Mutations in a nanobody designed against the roadblock dynein light chain

The surface covered by the nanobody combined a helix near the target's N-terminus with a set of largely hydrophobic strands and their adjoining loops. The target was the dynein light chain roadblock from Rhabditida. All structures and outcomes described here were computational predictions, and none was measured in the laboratory.

Target sequence: MADVEETIKRIQAQKGVVGVIVMDSLGRAIRSTLDEEATNQHSTLLQQLCDKTRGVIRELDASNDLTFVRIRTKKNEIMIVPDRDYLLAVFENLAS

Starting nanobody sequence: QVQLVESGGGMVQPGGSLRLSCAASGFTISGAFMSWVRRAPGKGPEWVSDIYFNDLFIYYADSVKGRFTISRDNAKNTLYLQMNSLKPEDTALYYCVKLPGLLSRDEESWGQGTQVTVSS

Co-folded model of the target and the binder:
Amino acid sequence: MADVEETIKRIQAQKGVVGVIVMDSLGRAIRSTLDEEATNQHSTLLQQLCDKTRGVIRELDASNDLTFVRIRTKKNEIMIVPDRDYLLAVFENLAS
Amino acid sequence: QVQLVESGGGMVQPGGSLRLSCAASGFTISGAFMSWVRRAPGKGPEWVSDIYFNDLFIYYADSVKGRFTISRDNAKNTLYLQMNSLKPEDTALYYCVKLPGLLSRDEESWGQGTQVTVSS
């Protein structure tokens, strides 16, 4: 049986991954491995960032489309991947 | 209809190399979650490697890390597993698996497998 929980477990089990959020196109978290407060803060902001970034890419070249955003911060890396009507956010340690 | 056809298995001595191929049809491999899974005699399935979102997320089981490399050729709609430094414990039937996407209710799709036998 295929569902989002199995996919998230596989991603979360990888070395360096400390969190996973799946969210809809409106930034509402559908599934998360983070606590509720962190999930709500991140999901809304990351969805908005992804939408704005996608808009920039399409304005620069209408035949192009955003495939992912990788953000490195002082504390971690965040990978944001749009997938049709959903967004995946993966949080990783700064291991290297 | 989703079809996955594995090839490239065979007998090889310890330390040898093999490259497995998985020809996919009925879907576009670049957008799919793909995996290699192996089943040794008398044992349950062991997930060997995953590749998500083209090549953005690539993961390996600890038992094969550094020796195996998953990749795909989107133009040929084909998934690969390069296996180097093979050991007898790598002996198994290797399956190419299409995993469901996020929030999909579809079931996993499995190939029929290709046999890899590592023995002296």

Residues were numbered sequentially along each chain, without an antibody numbering scheme. All mutations were in the binder, and each variant was built on and compared with the baseline, the best design up to that point.

The first variant, L56R, replaced a CDR2 leucine that rested against target Phe68, Met79 and Val81. Following this mutation, predicted binding was reduced. No reliable pose emerged, possibly because a long, charged side chain was poorly suited to this nonpolar patch.

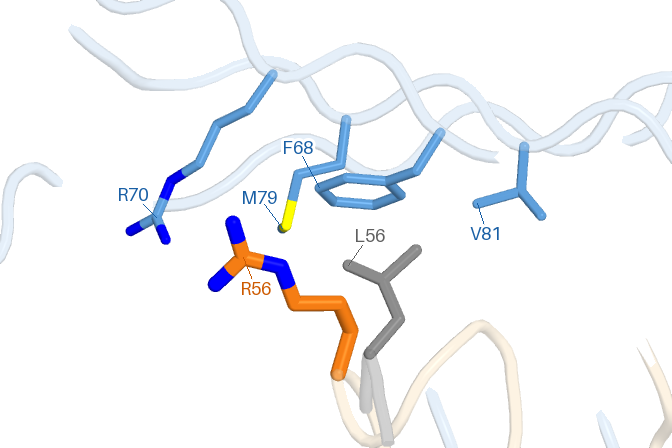
Binder mutation L56R, with the old side chain in gray, the new one in orange, and target Phe68, Arg70, Met79 and Val81 in blue. Throughout, dashed lines are the polar contacts of just the one model drawn; the text counts only contacts that most of the models share.

F53G removed a CDR2 ring that lay against target Val81, Asp83 and Leu88. The mutation was predicted to be unfavorable for binding, and the nanobody could not be placed with confidence. Glycine probably left that surface uncovered while making the loop more flexible.

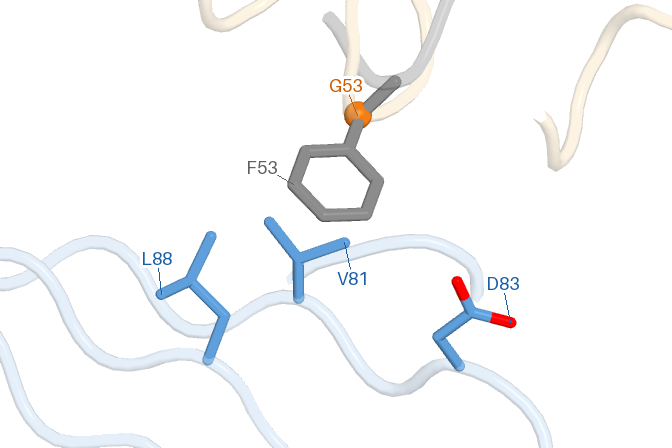
F53G beside target Val81, Asp83 and Leu88.

Y59N, S104Y and D106L were introduced together. Tyr59 in CDR2 contacted target Gln14, while in CDR3 Ser104 only grazed target Asp3 and Asp106 had no consistent partner. In modelled binding, the variant was inferior to the baseline, and its pose was uncertain. Loss of the Tyr59 ring was a plausible cause, although the three effects could not be separated.

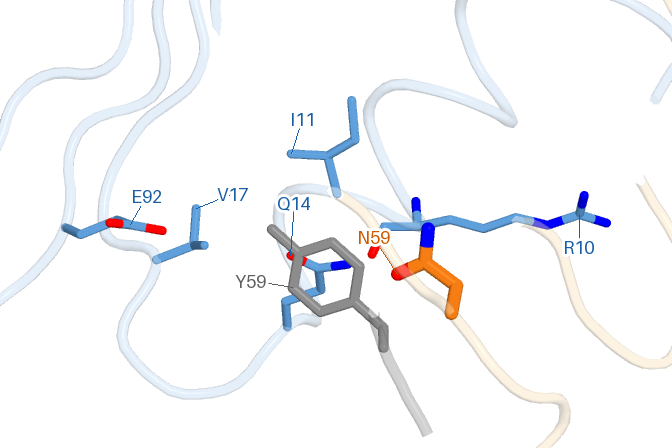
Y59N with target Arg10, Ile11, Gln14, Val17 and Glu92.

L102H, L103I and D106V all fell in CDR3. Leu102 touched target Thr7, Val22 and Leu88, Leu103 touched target Val4, Ile30 and Tyr86, and Asp106 made no lasting contact. After these mutations, computed binding was weaker, with no well-defined complex. A polar ring and a β-branched side chain may have fitted the mostly hydrophobic surface less well than the two leucines.

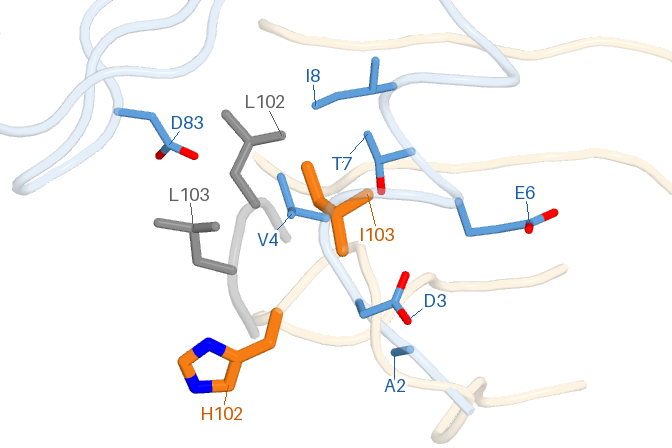
L102H and L103I, overlaid on the baseline pose, near target Val4, Thr7, Ile8 and Asp83.

G31D and F57V changed a CDR1 glycine with no regular target contact and a CDR2 phenylalanine that covered target Met79, Val81 and Val90. The pair was predicted to be highly favorable for binding and became the new baseline. Val57 retained only Met79, Asp31 found no steady partner, and the nanobody shifted on the target. Binder Ser35 now hydrogen-bonded to target Arg10, binder Leu99 packed against that arginine, and binder Asp62 formed a salt bridge with target Lys15. In exchange, binder Leu56 left target Met79 and Val81, and binder Leu102 left target Val22. The smaller residue at position 57 may have allowed closer engagement of the helix, but neither mutation was tested alone.

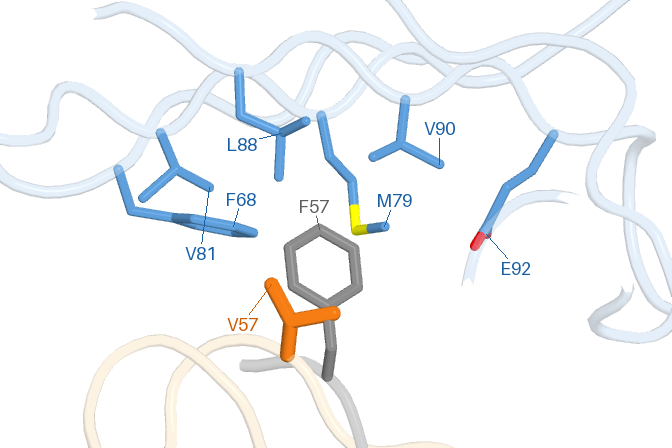
F57V among target Phe68, Met79, Val81 and Val90.

L56A shortened the CDR2 leucine, which now leaned on target Thr67 and Phe68. The resulting binder was expected to be far inferior to the baseline and had no dependable pose. With the neighboring binder residue already reduced to valine, a second truncation perhaps left too little hydrophobic bulk against the strands.

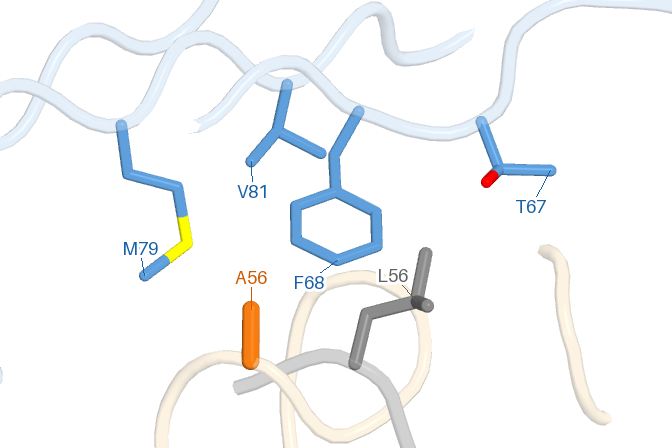
L56A with target Thr67, Phe68, Met79 and Val81.

Y59F in CDR2 was combined with L99Y and G101R in CDR3. Tyr59 lay against target Gln14 and Leu99 against target Arg10, while Gly101 brushed target Thr7. Following these mutations, predicted binding fell sharply, and the orientation was unresolved. Larger CDR3 residues could have crowded the helix and brought positive charge near target Arg10, though the lost Tyr59 hydroxyl might also have mattered.

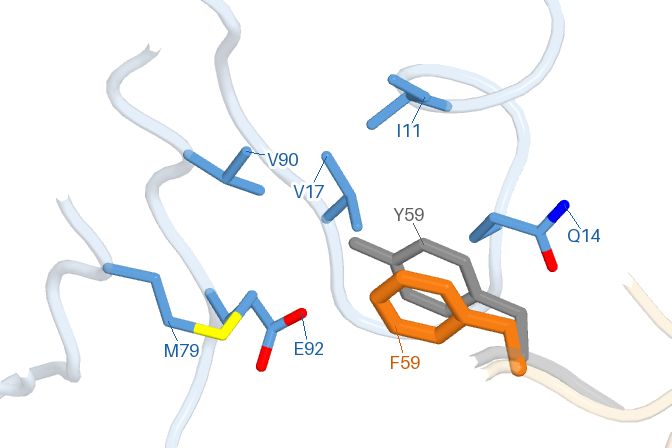
Y59F, overlaid on the baseline pose, with target Ile11, Gln14, Val17 and Glu92.

L103D and R105L altered two CDR3 residues. Leu103 contacted target Val22, Ile30 and Tyr86. Arg105 formed salt bridges with target Asp3 and Glu5, but also sat near the like-charged target Arg31. The combination was computed to be strongly unfavorable for binding and gave no trustworthy pose. It probably mismatched both sites, placing a charge on a hydrophobic patch and a hydrocarbon beside acidic residues.

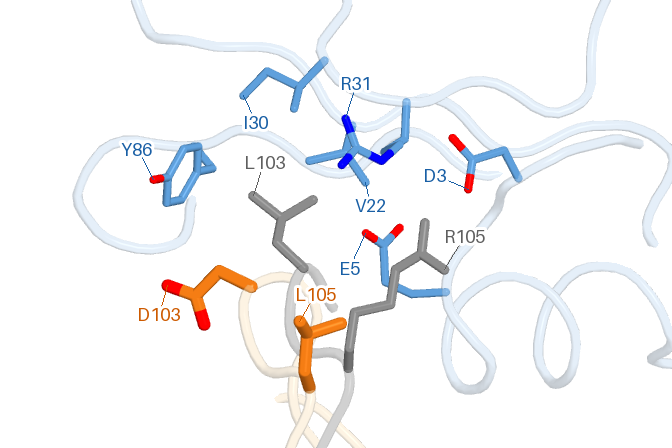
L103D and R105L, overlaid on the baseline pose, with target Asp3, Glu5, Val22, Ile30, Arg31 and Tyr86.

E108Y replaced a CDR3 glutamate that formed a salt bridge with target Arg10. In predicted binding, this left the nanobody well below the baseline. Its placement was uncertain, suggesting that in this background tyrosine did not make up for the lost charge pair.

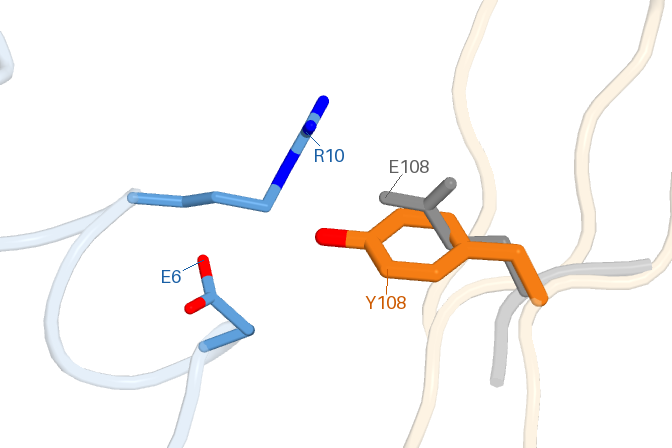
E108Y, overlaid on the baseline pose, beside target Glu6 and Arg10.

Y52R, G101N and L102W came next. Tyr52 in CDR2 rested on target Thr7 and Ile11, while in CDR3 Gly101 lightly touched that threonine and Leu102 met target Leu88. With these mutations, modelled binding was greatly reduced, and no clear pose remained. Either the charge at position 52 or the added CDR3 bulk could have disturbed the fit.

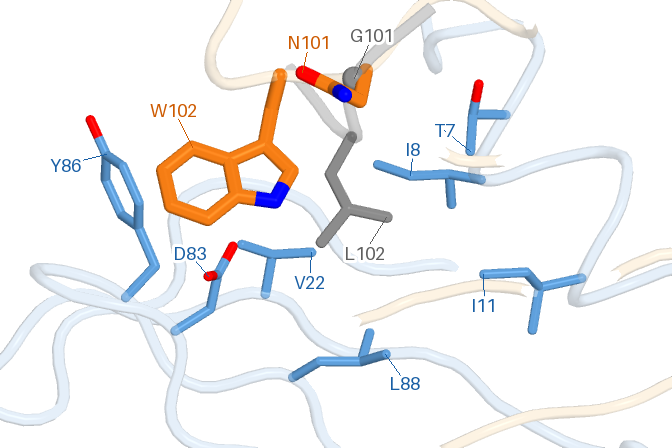
L102W and G101N, overlaid on the baseline pose, near target Thr7, Ile11, Val22 and Leu88.

Y52R was then made alone, removing the same ring from target Thr7 and Ile11. It was predicted to be very unfavorable for binding, again without a reliable pose. This mutation was therefore sufficient for a large loss, possibly through poorer packing and repulsion from target Arg10.

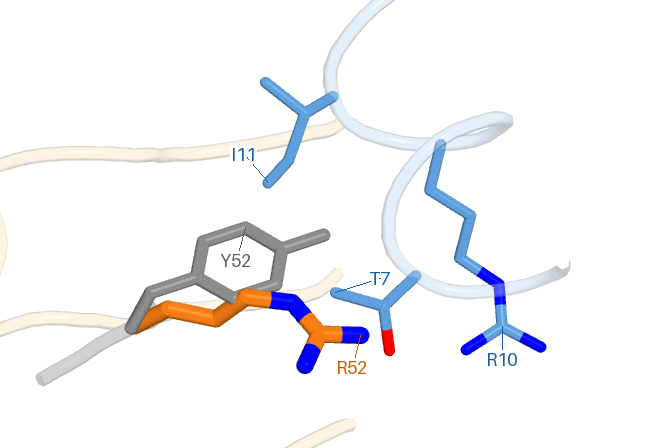
Y52R with target Thr7, Arg10 and Ile11.

Y52L put an uncharged, aliphatic residue where the tyrosine met target Thr7 and Ile11. This binder was expected to be much inferior to the baseline and could not be positioned reliably. Hydrophobicity alone was apparently insufficient, and both substitutions pointed to a need for the tyrosine's flat ring, its hydroxyl, or both.

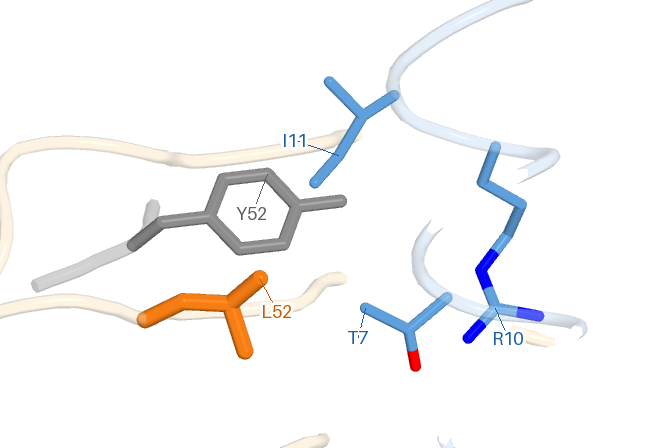
Y52L with target Thr7, Arg10 and Ile11.

L102I exchanged the CDR3 leucine touching target Leu88 for its isomer. Following this mutation, predicted binding dropped steeply, and the complex was ill-defined. Since size and hydrophobicity were preserved, branching closer to the backbone probably disturbed the packing or the shape of the loop.

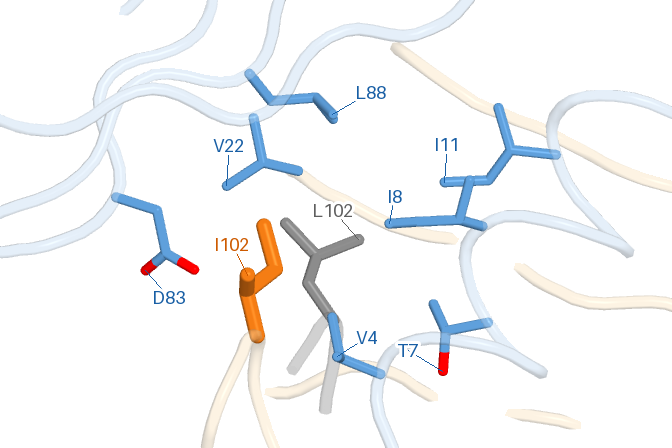
L102I among target Thr7, Ile8, Ile11, Val22 and Leu88.

F53M substituted a flexible chain for the CDR2 ring on target Val81, Asp83 and Leu88. The mutation was computed to be markedly unfavorable for binding and yielded no convincing pose. Together with F53G, this suggested that the site preferred a broad, rigid aromatic face.

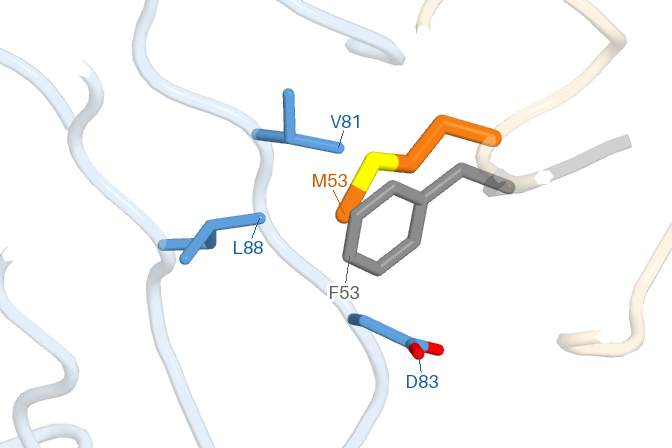
F53M beside target Val81, Asp83 and Leu88.

L56A, V57L and E108Y were combined in one variant. In the baseline, Leu56 contacted target Thr67 and Phe68, Val57 contacted target Met79, and Glu108 paired with target Arg10. In predicted binding, the variant was superior to the baseline and replaced it. Ala56 kept Phe68, Leu57 kept Met79, and Tyr108 packed against and hydrogen-bonded to target Glu6. New hydrogen bonds joined binder Tyr52 to target Arg10 and the backbone of binder Gly101 to target Thr7. Binder Leu102 moved from target Leu88 to Val22, binder Ser35 lost its bond to target Arg10, and binder Arg105 stopped packing against target Glu5.

L56A and E108Y had each caused a large predicted loss alone, so their effects depended on context. Leu57 may have restored bulk removed at position 56, but V57L was never tested separately.

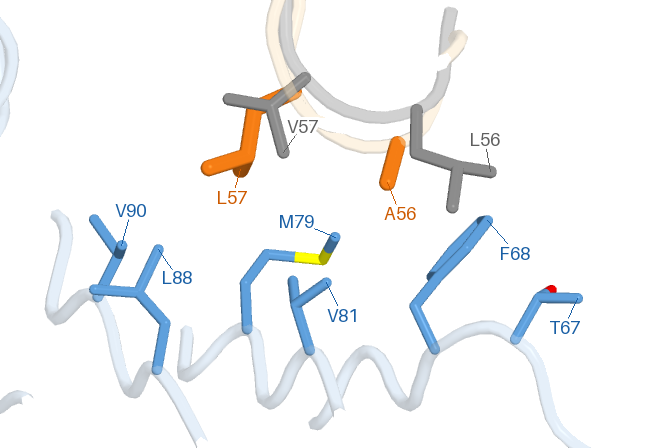
V57L and L56A with target Thr67, Phe68, Met79 and Val81.

L102F enlarged the CDR3 leucine, which now lay against target Val22 and Tyr86. After this mutation, modelled binding was much weaker. Phe102 reached target Thr7, Val22 and Leu88, but binder Arg105 lost target Met1 and Val4, and binder Glu107 also lost Met1. Accommodating the ring may have drawn the rest of CDR3 away from the target's N-terminus.

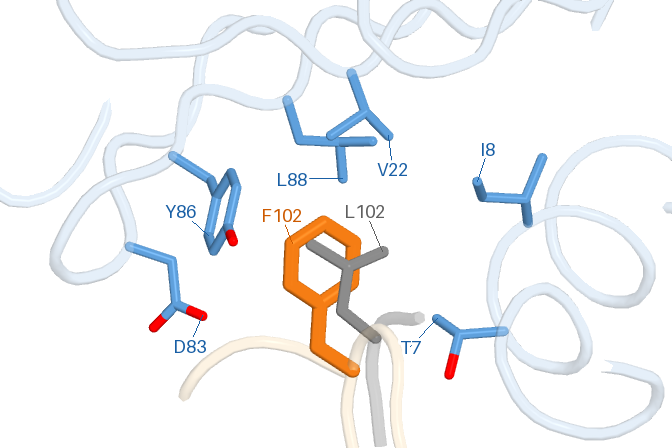
L102F among target Thr7, Val22, Tyr86 and Leu88.

I29F changed a CDR1 isoleucine that had no persistent contact with the target. It was predicted to be favorable for binding and was carried forward. Phe29 likewise made no steady contact, but binder Tyr108 gained a hydrogen bond to target Arg10, and binder Trp47 moved from that arginine to target Gln14. Binder Asp50 lost a hydrogen bond to Gln14, and binder Asp62 lost its packing against target Lys15. These contacts did not clearly explain the gain, which may have arisen indirectly through loop positioning.

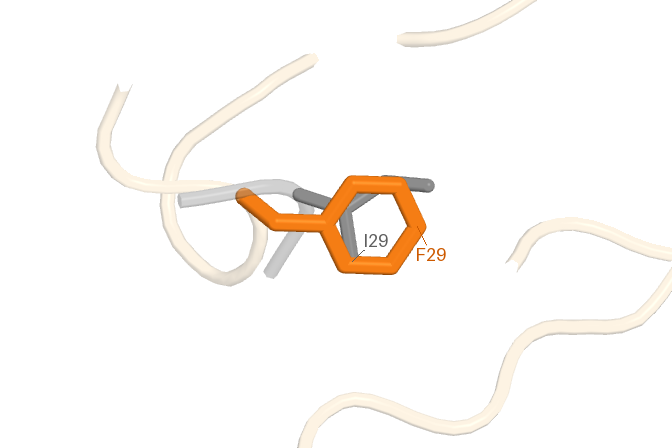
I29F in the binder, with no target residue near enough to be drawn.

This last variant was the best design overall, differing from the start by I29F, G31D, L56A, F57L and E108Y. Its predicted binding was far better than that of the starting nanobody, and its interface was modelled with confidence.

Final nanobody sequence: QVQLVESGGGMVQPGGSLRLSCAASGFTFSDAFMSWVRRAPGKGPEWVSDIYFNDALIYYADSVKGRFTISRDNAKNTLYLQMNSLKPEDTALYYCVKLPGLLSRDEYSWGQGTQVTVSS

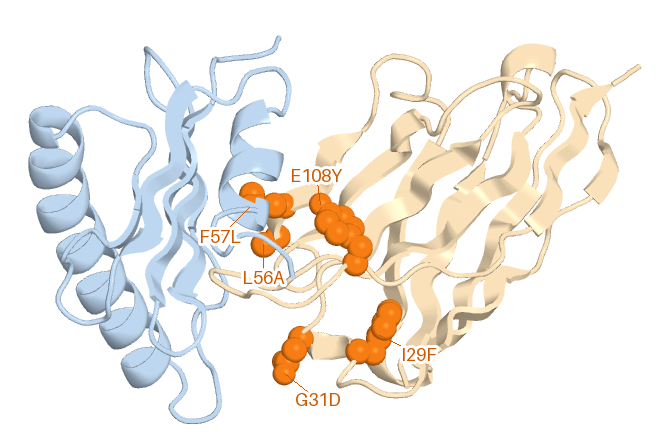
The final complex, with the target in pale blue, the binder in pale orange, and side chains that differ from the start as orange spheres.

Overall, the predictions favored a binder that met the target's strands with well-fitted hydrophobic residues. These were an aromatic Phe53 on target Val81 and Leu88, an aliphatic pair at positions 56 and 57 on target Phe68 and Met79, and leucines at 102 and 103 on target Val22 and Tyr86. Along the helix they favored aromatic and polar partners, with binder Tyr52 covering target Thr7 and Ile11, binder Tyr59 on target Gln14, and binder Asp50, Tyr52, Leu99 and Tyr108 surrounding target Arg10. In the final model, binder Asp31 and Asp62 also formed salt bridges with target Arg84 and Lys15, respectively, while binder Arg105 and Glu107 held the target's N-terminus.

The predictions argued against removing the rings at binder positions 52 and 53, changing the size or branching of Leu102, and placing charge on the hydrophobic surface at 56 or, less certainly, 103. Alanine at 56 and tyrosine at 108 were favored only when introduced together with leucine at 57.